The target is a DUF559 domain-containing protein from an Ignavibacteriota bacterium, and the sequence shown may be only one domain of it.
Target sequence: MTKHYNKKSEKEKRRQLRKNMTYCEKLIWMYLRKKQYGYRFLRQYSIDQYVVDFYSPKLKLAIEIDGDVHDLPEQKEHDVERQEDIEKFGITFVRITNEELLGNPNKAFAKIEDAIKILERKK
The binder is a nanobody, a single antibody domain that meets its target mainly through three loops, CDR1, CDR2 and CDR3.
Starting binder sequence: QVQLQESGGGLVQPGGSLRLSCAASGFFSSFKNVGWFRQAPGKEREFVAASNTHLGRTNYADSVKGRFTISTDNAKNTVYLQMNSLNSGDTAVYYCAATDRTLLRWDDPSAYKYWGQGTQVTVSS

This is the structural model for those sequences.
Amino acid sequence: MTKHYNKKSEKEKRRQLRKNMTYCEKLIWMYLRKKQYGYRFLRQYSIDQYVVDFYSPKLKLAIEIDGDVHDLPEQKEHDVERQEDIEKFGITFVRITNEELLGNPNKAFAKIEDAIKILERKK
Amino acid sequence: QVQLQESGGGLVQPGGSLRLSCAASGFFSSFKNVGWFRQAPGKEREFVAASNTHLGRTNYADSVKGRFTISTDNAKNTVYLQMNSLNSGDTAVYYCAATDRTLLRWDDPSAYKYWGQGTQVTVSS
């Protein structure tokens, strides 16, 4: 177990995230793509050393879809540091879990719509 | 403020057709999802059809797929439900519903903010 962990941990972690998140990410992307809200969203966008699931440059809005993998203790600590680092660039961060999206997708997406409305008013 | 009013219900023979209309007043342009629900006596309100006006997508309950068509006319602020090949299982009060939210799950009545008063559709020989 431990002998192979460090050598494969980053690659396997990325592979698992791609597999586990594809449905929920695709679902959200169907509602953000092609400027459907009047703003461009980019997928898997790089901010500093981190990648966020969706980003709108004009709104400075990052959206993250958290999978079950994010419940691991190590992952939770990393997510806090990551979000703090990203927010230092003046970026608003909206986090939605897979559980929220699958359990009540309308309420989960309303978080994104509310963030867009708030950010539009600041302009 | 938004008000929805259904029309076009009535009595029809099995195999017949009806077209329901839902006229919206107020700020219709703010709607992102519109839909139709129905309720037969003693049963719970049931999803029929919905449209996401923002994305131009539609969805239908399995029981009406291929027979019913939802559409909109933005110039008239109206939502339509074309119902073909009607059978006795389609007898119900039909309600128009709308919301200013984008919906990912369209069959949940609690997600719709505005409702009409309903129009009766009766299918009998």

Both chains are numbered sequentially as shown, not by an antibody scheme. Every structure and every verdict on binding here is computed; none comes from an experiment.

The modelled site is mostly helical, with a short loop at Q36 and Y37 of the target. It has a greasy part, formed by L27, Y31, P105 and F109, and an acidic part at E113 and D114, with the basic K117 nearby. In the starting binder, CDR3 does most of the work. R101 forms salt bridges with E113 and D114, T102 hydrogen-bonds to Y37 and E113 and rests against Y31 and F109, and L103 touches N106. L104 sits among L27, Y31, P105 and F109, while R105 lies against P105. The backbones of L104 and R105 also hydrogen-bond to N106. From CDR1, K32 forms a salt bridge with E113. From CDR2, H54 hydrogen-bonds to the backbone of Q36, and L55 touches Y31 and Q36. This binder is the first template, the design against which the next candidate is judged.

The first candidate carries one mutation, R to P at position 101 in CDR3. It is computed to be strongly unfavorable. In the template, R101 pairs with the target's E113 and D114, though it also lies near the like-charged K117. Proline has no charge to offer the two acids, which probably accounts for part of the loss. The model finds no reliable placement for the mutant, so its new contacts cannot be read. The template stays.

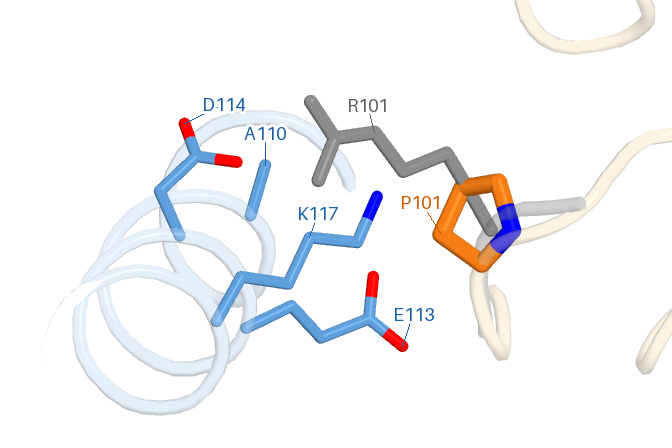
R to P at position 101, with the old side chain gray, the new one orange and target residues A110, E113, D114 and K117 blue; the variant is laid onto the earlier design's pose. Dashes in these pictures mark polar contacts in a single prediction; only those that persist from model to model count as bonds in the text.

Two neighboring CDR3 mutations come together in the next candidate: L to I at position 103 and L to F at position 104. The pair is computed to be strongly unfavorable, and the template is kept. L103 touches the target's N106, while L104 fills the greasy area between L27, Y31, P105 and F109. All four side chains are nonpolar, so lost greasiness is not the issue; the bulkier phenylalanine may fit poorly, but the pair cannot show which mutation matters. No dependable pose emerges.

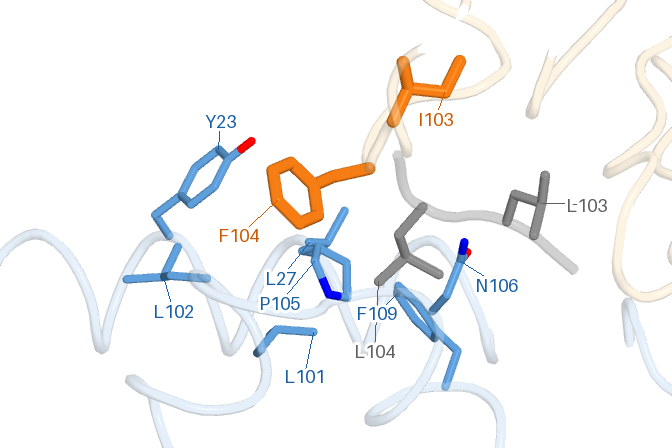
L to I at position 103 and L to F at position 104, with target residues L27, P105, N106 and F109 among those drawn.

The next candidate has a single mutation, L to V at position 103. This too is computed to be unfavorable, though by less than the previous two. L103 touches N106 in the template; in the new model the binder settles differently and V103 has no lasting contact with the target. Valine is nonpolar like leucine but smaller, so it may simply reach less far. The template does not change.

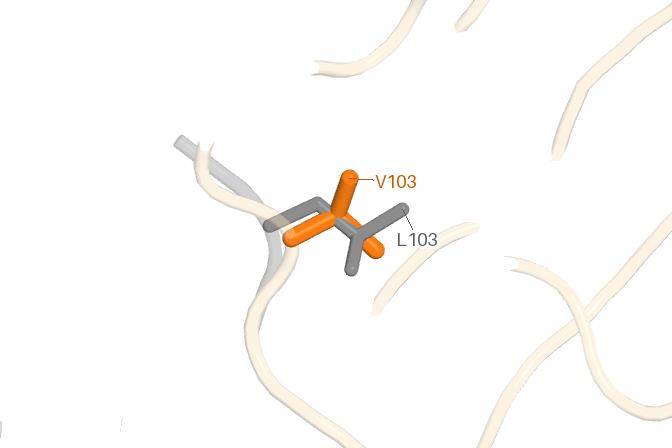
L to V at position 103, with the old binder laid onto the new pose; no target residue is close enough to be drawn.

Then come H to N at position 54 in CDR2 and R to F at position 101 in CDR3, tested as a pair. Computed to be strongly unfavorable, they leave the template as it was. H54 hydrogen-bonds to the backbone of Q36, and R101 holds the acids E113 and D114. Phenylalanine cannot form those salt bridges, a likely handicap, but the share owed to H54 remains unknown. Again the model gives no trustworthy placement.

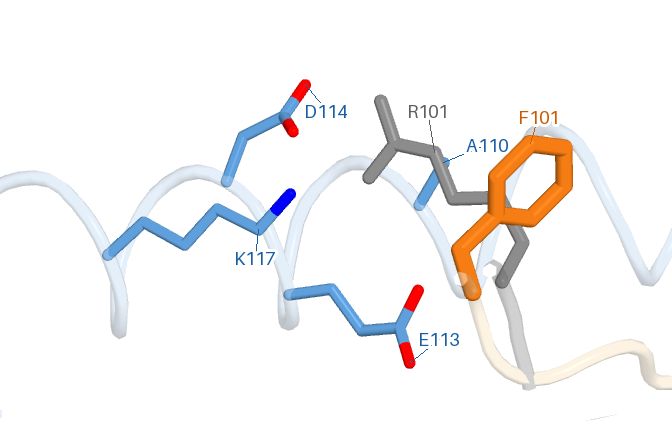
R to F at position 101, laid onto the earlier design's pose, with target residues A110, E113, D114 and K117.

Position 101 changes once more, this time from R to K, which keeps the positive charge. The mutation is computed to be unfavorable, and the template holds. The binder moves to another arrangement, in which K101 forms a salt bridge with the target's D66 and lies against E64 and R82, with the like charges of R82 and R95 close by. That crowding of positive charge may be part of the cost. Because the pose shifts, the result says little about how lysine would fare beside E113 and D114.

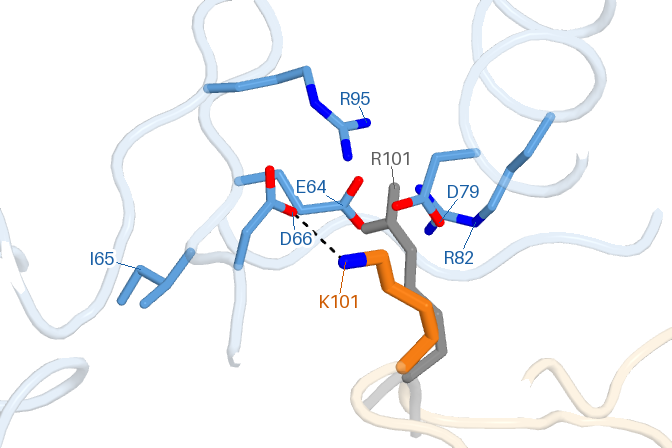
R to K at position 101, with the old binder laid onto the new pose and target residues E64, D66, R82 and R95 among those drawn.

The following candidate pairs K to R at position 32 in CDR1 with R to F at position 57 in CDR2. Together they are computed to be favorable, and this candidate becomes the template. K32 gives up its salt bridge with E113; R32 instead hydrogen-bonds to the backbone of Q36 and lies against Y37. At position 57, an arginine with only slight contact with M30 and Y31 gives way to a phenylalanine resting on M30, a plausible greasy match. H54 loses its hydrogen bond to Q36. The gain belongs to the pair, since neither mutation is tested alone.

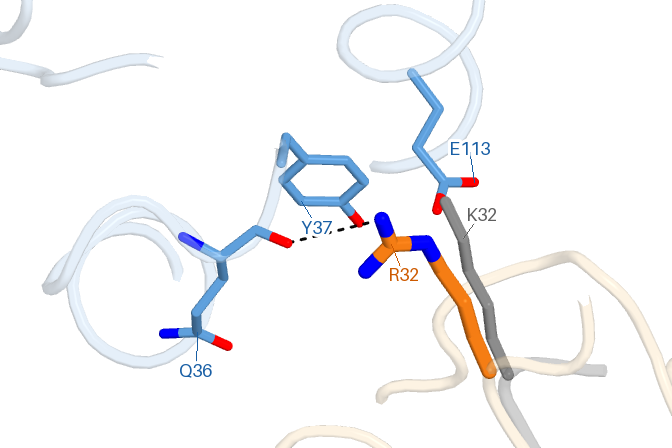
K to R at position 32, with target residues Q36, Y37 and E113.

On this new template, R to L at position 32 is combined with L to W at position 55 in CDR2. The pair is computed to be strongly unfavorable and is not carried forward. R32 had bonded to the backbone of Q36 and touched Y37; leucine's side chain can form no hydrogen bond. L55 had touched Y31 and Q36, and tryptophan is much larger, so crowding is possible there. With no reliable pose, the two effects cannot be separated.

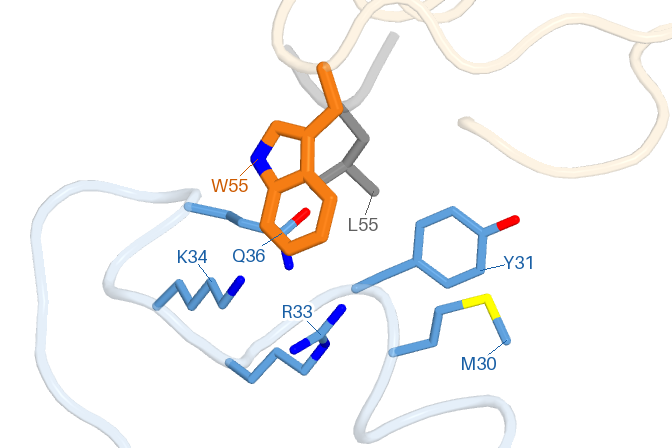
L to W at position 55, laid onto the earlier design's pose, with target residues M30, Y31, R33, K34 and Q36.

A single mutation in CDR2 follows, N to D at position 52. It is computed to be strongly unfavorable, so the template remains. N52 has only a glancing contact with the target's Y31, which does not explain so large a penalty. Asparagine and aspartate are nearly the same size, so the added negative charge is the likeliest cause, but the model offers no dependable pose to confirm it.

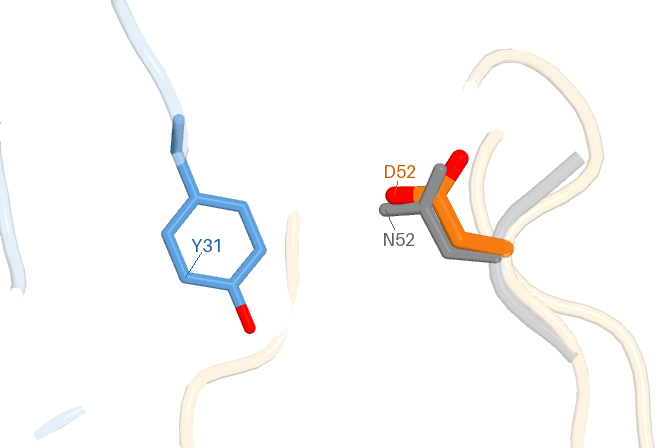
N to D at position 52, laid onto the earlier design's pose, with target residue Y31.

Position 32 returns on its own in the next candidate, mutated from R to F. Here, too, the change is computed to be strongly unfavorable, and the template stands. Phenylalanine could in principle rest against the aromatic Y37, but its side chain cannot replace arginine's hydrogen bond to the backbone of Q36. That loss may matter most, though no confident placement is found.

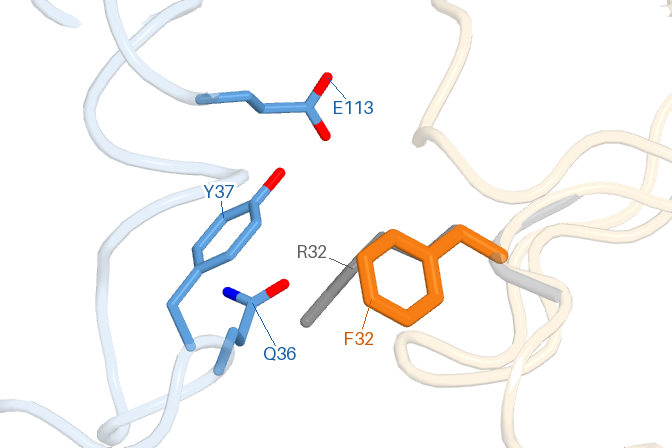
R to F at position 32, laid onto the earlier design's pose, with target residues Q36, Y37 and E113.

Next is L to A at position 55. This mutation is computed to be favorable and enters the template. The shorter alanine gives up the contact with Q36 but keeps one with Y31, and nearby N52 now lies against Y31 as well. A smaller side chain may leave room for that closer approach.

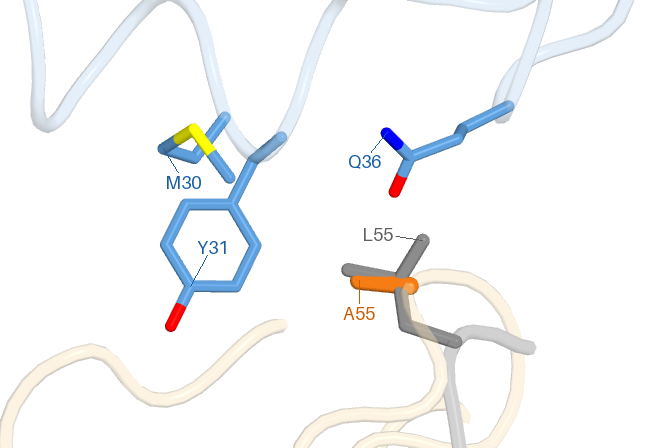
L to A at position 55, with target residues M30, Y31 and Q36.

The next candidate joins R to L at position 32 with F to A at position 57. The two are computed to be strongly unfavorable, and the template is retained. This time the model does give a pose to read. L32 has only slight contact with Y37 and E113, and A57 has no lasting contact where F57 had rested on M30 and Y31. N52 also loses Y31. The binder's D100 gains a salt bridge with K117, evidently not enough to compensate. Loss of polar reach at 32 and of bulk at 57 both fit the result, but their shares are unknown.

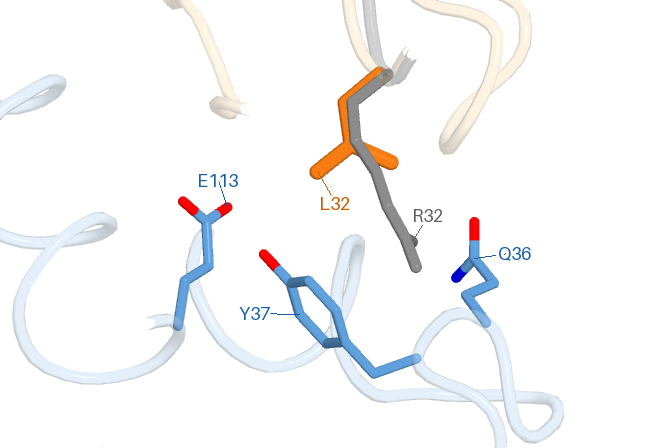
R to L at position 32, with target residues Q36, Y37 and E113.

A to V at position 55 and L to E at position 104 are then tried together. The combination is computed to be strongly unfavorable, leaving the template untouched. A55 touches Y31, and valine is only modestly larger. L104 lies among L27, Y31, P105 and F109, a poor setting for a charged glutamate, which is the more obvious suspect. Still, valine is not tested alone, and no trustworthy pose appears.

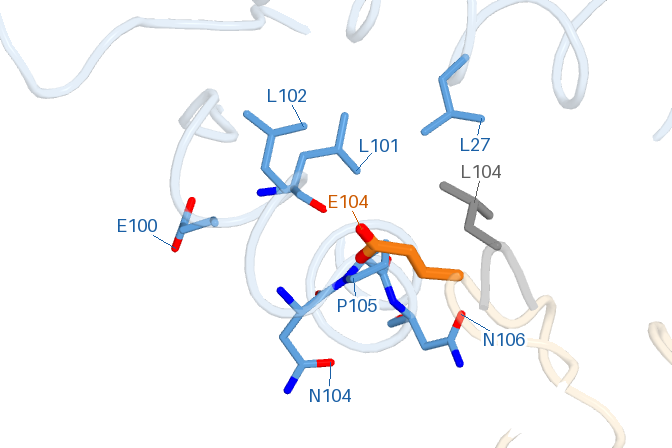
L to E at position 104, laid onto the earlier design's pose, with target residues L27, P105 and N106 among those drawn.

Position 104 is next mutated alone, from L to T. The outcome is computed to be strongly unfavorable, and the template persists. Threonine is smaller and more polar than leucine, so it probably fills the greasy area less well. The backbone hydrogen bond to N106 does not depend on leucine's side chain, yet the model no longer finds a dependable placement.

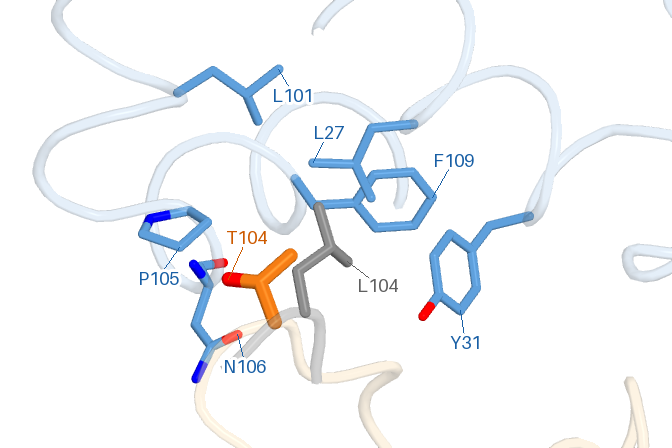
L to T at position 104, laid onto the earlier design's pose, with target residues L27, Y31, P105 and F109 among those drawn.

L to V at position 103 now reappears, on the current template. It is computed to be strongly unfavorable, and nothing is carried forward. L103 still touches N106, and valine's shorter reach remains a possible reason. One modest contact, however, does not account for the size of the penalty, and no reliable pose helps to explain it.

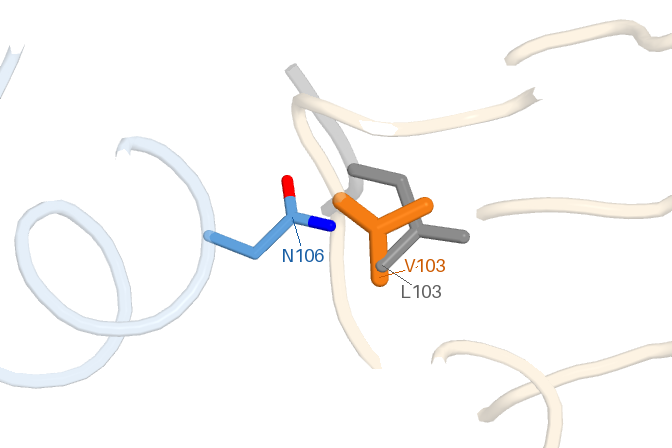
L to V at position 103, laid onto the earlier design's pose, with target residue N106.

In the next candidate, R becomes H at position 105 in CDR3. The mutation is computed to be strongly unfavorable, so the template is unchanged. R105 lies against P105 of the target, while its backbone hydrogen-bonds to N106. Histidine is shorter and may cover P105 less fully, but without a confident pose this remains a guess.

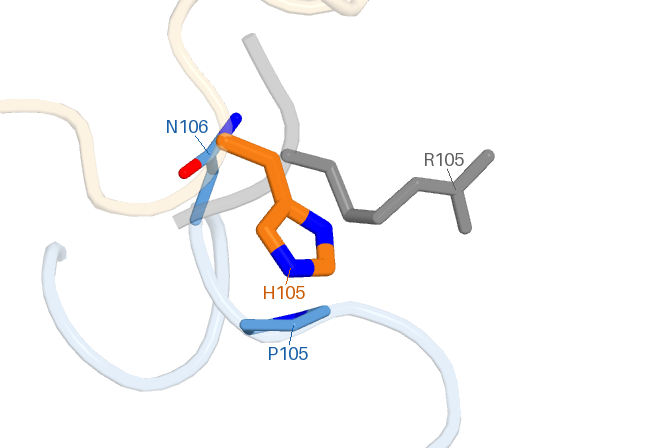
R to H at position 105, with target residues P105 and N106.

That was the last candidate. The overall best is the template carrying K to R at position 32, R to F at position 57 and L to A at position 55, computed to be far more favorable than the starting binder. Confidence in its modelled interface is only moderate.
Final binder sequence: QVQLQESGGGLVQPGGSLRLSCAASGFFSSFRNVGWFRQAPGKEREFVAASNTHAGFTNYADSVKGRFTISTDNAKNTVYLQMNSLNSGDTAVYYCAATDRTLLRWDDPSAYKYWGQGTQVTVSS

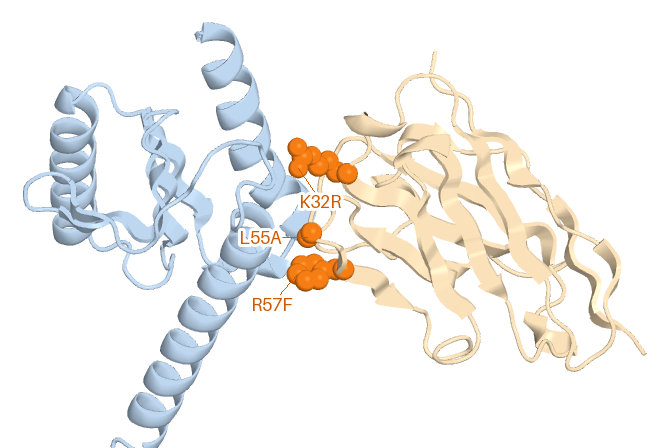
The whole final complex, with the target pale blue, the binder pale orange and the side chains that differ from the start shown as orange spheres.

The predictions favor a binder that keeps CDR3 largely intact. Position 104 needs a leucine-sized, nonpolar side chain for the greasy area around L27, Y31, P105 and F109: threonine alone fails there, and glutamate and phenylalanine fail in pairs. Position 103 also favors leucine, since valine is unfavorable on two templates, though its contact with N106 does not fully explain why. Position 101 favors arginine, facing E113 and D114. Proline lacks the charge, phenylalanine fails alongside another mutation, and lysine keeps the charge but shifts the pose, so charge alone does not suffice. Arginine is also preferred to histidine at 105. T102, never mutated, appears to link the greasy and acidic parts of the site.

Around CDR3, position 32 favors a long, basic side chain that can reach Q36 and Y37; phenylalanine alone is unfavorable, and leucine fails in both pairs that include it. Position 55 favors a small side chain near Y31: alanine improves on leucine, while tryptophan and valine appear only in losing pairs. Position 52 should stay neutral, as aspartate is strongly unfavorable. An aromatic at 57, resting on M30 and Y31, looks useful, but it is never tested apart from changes at 32. What to avoid, then, is polarity or charge at 104, loss of arginine at 101, and added negative charge at 52.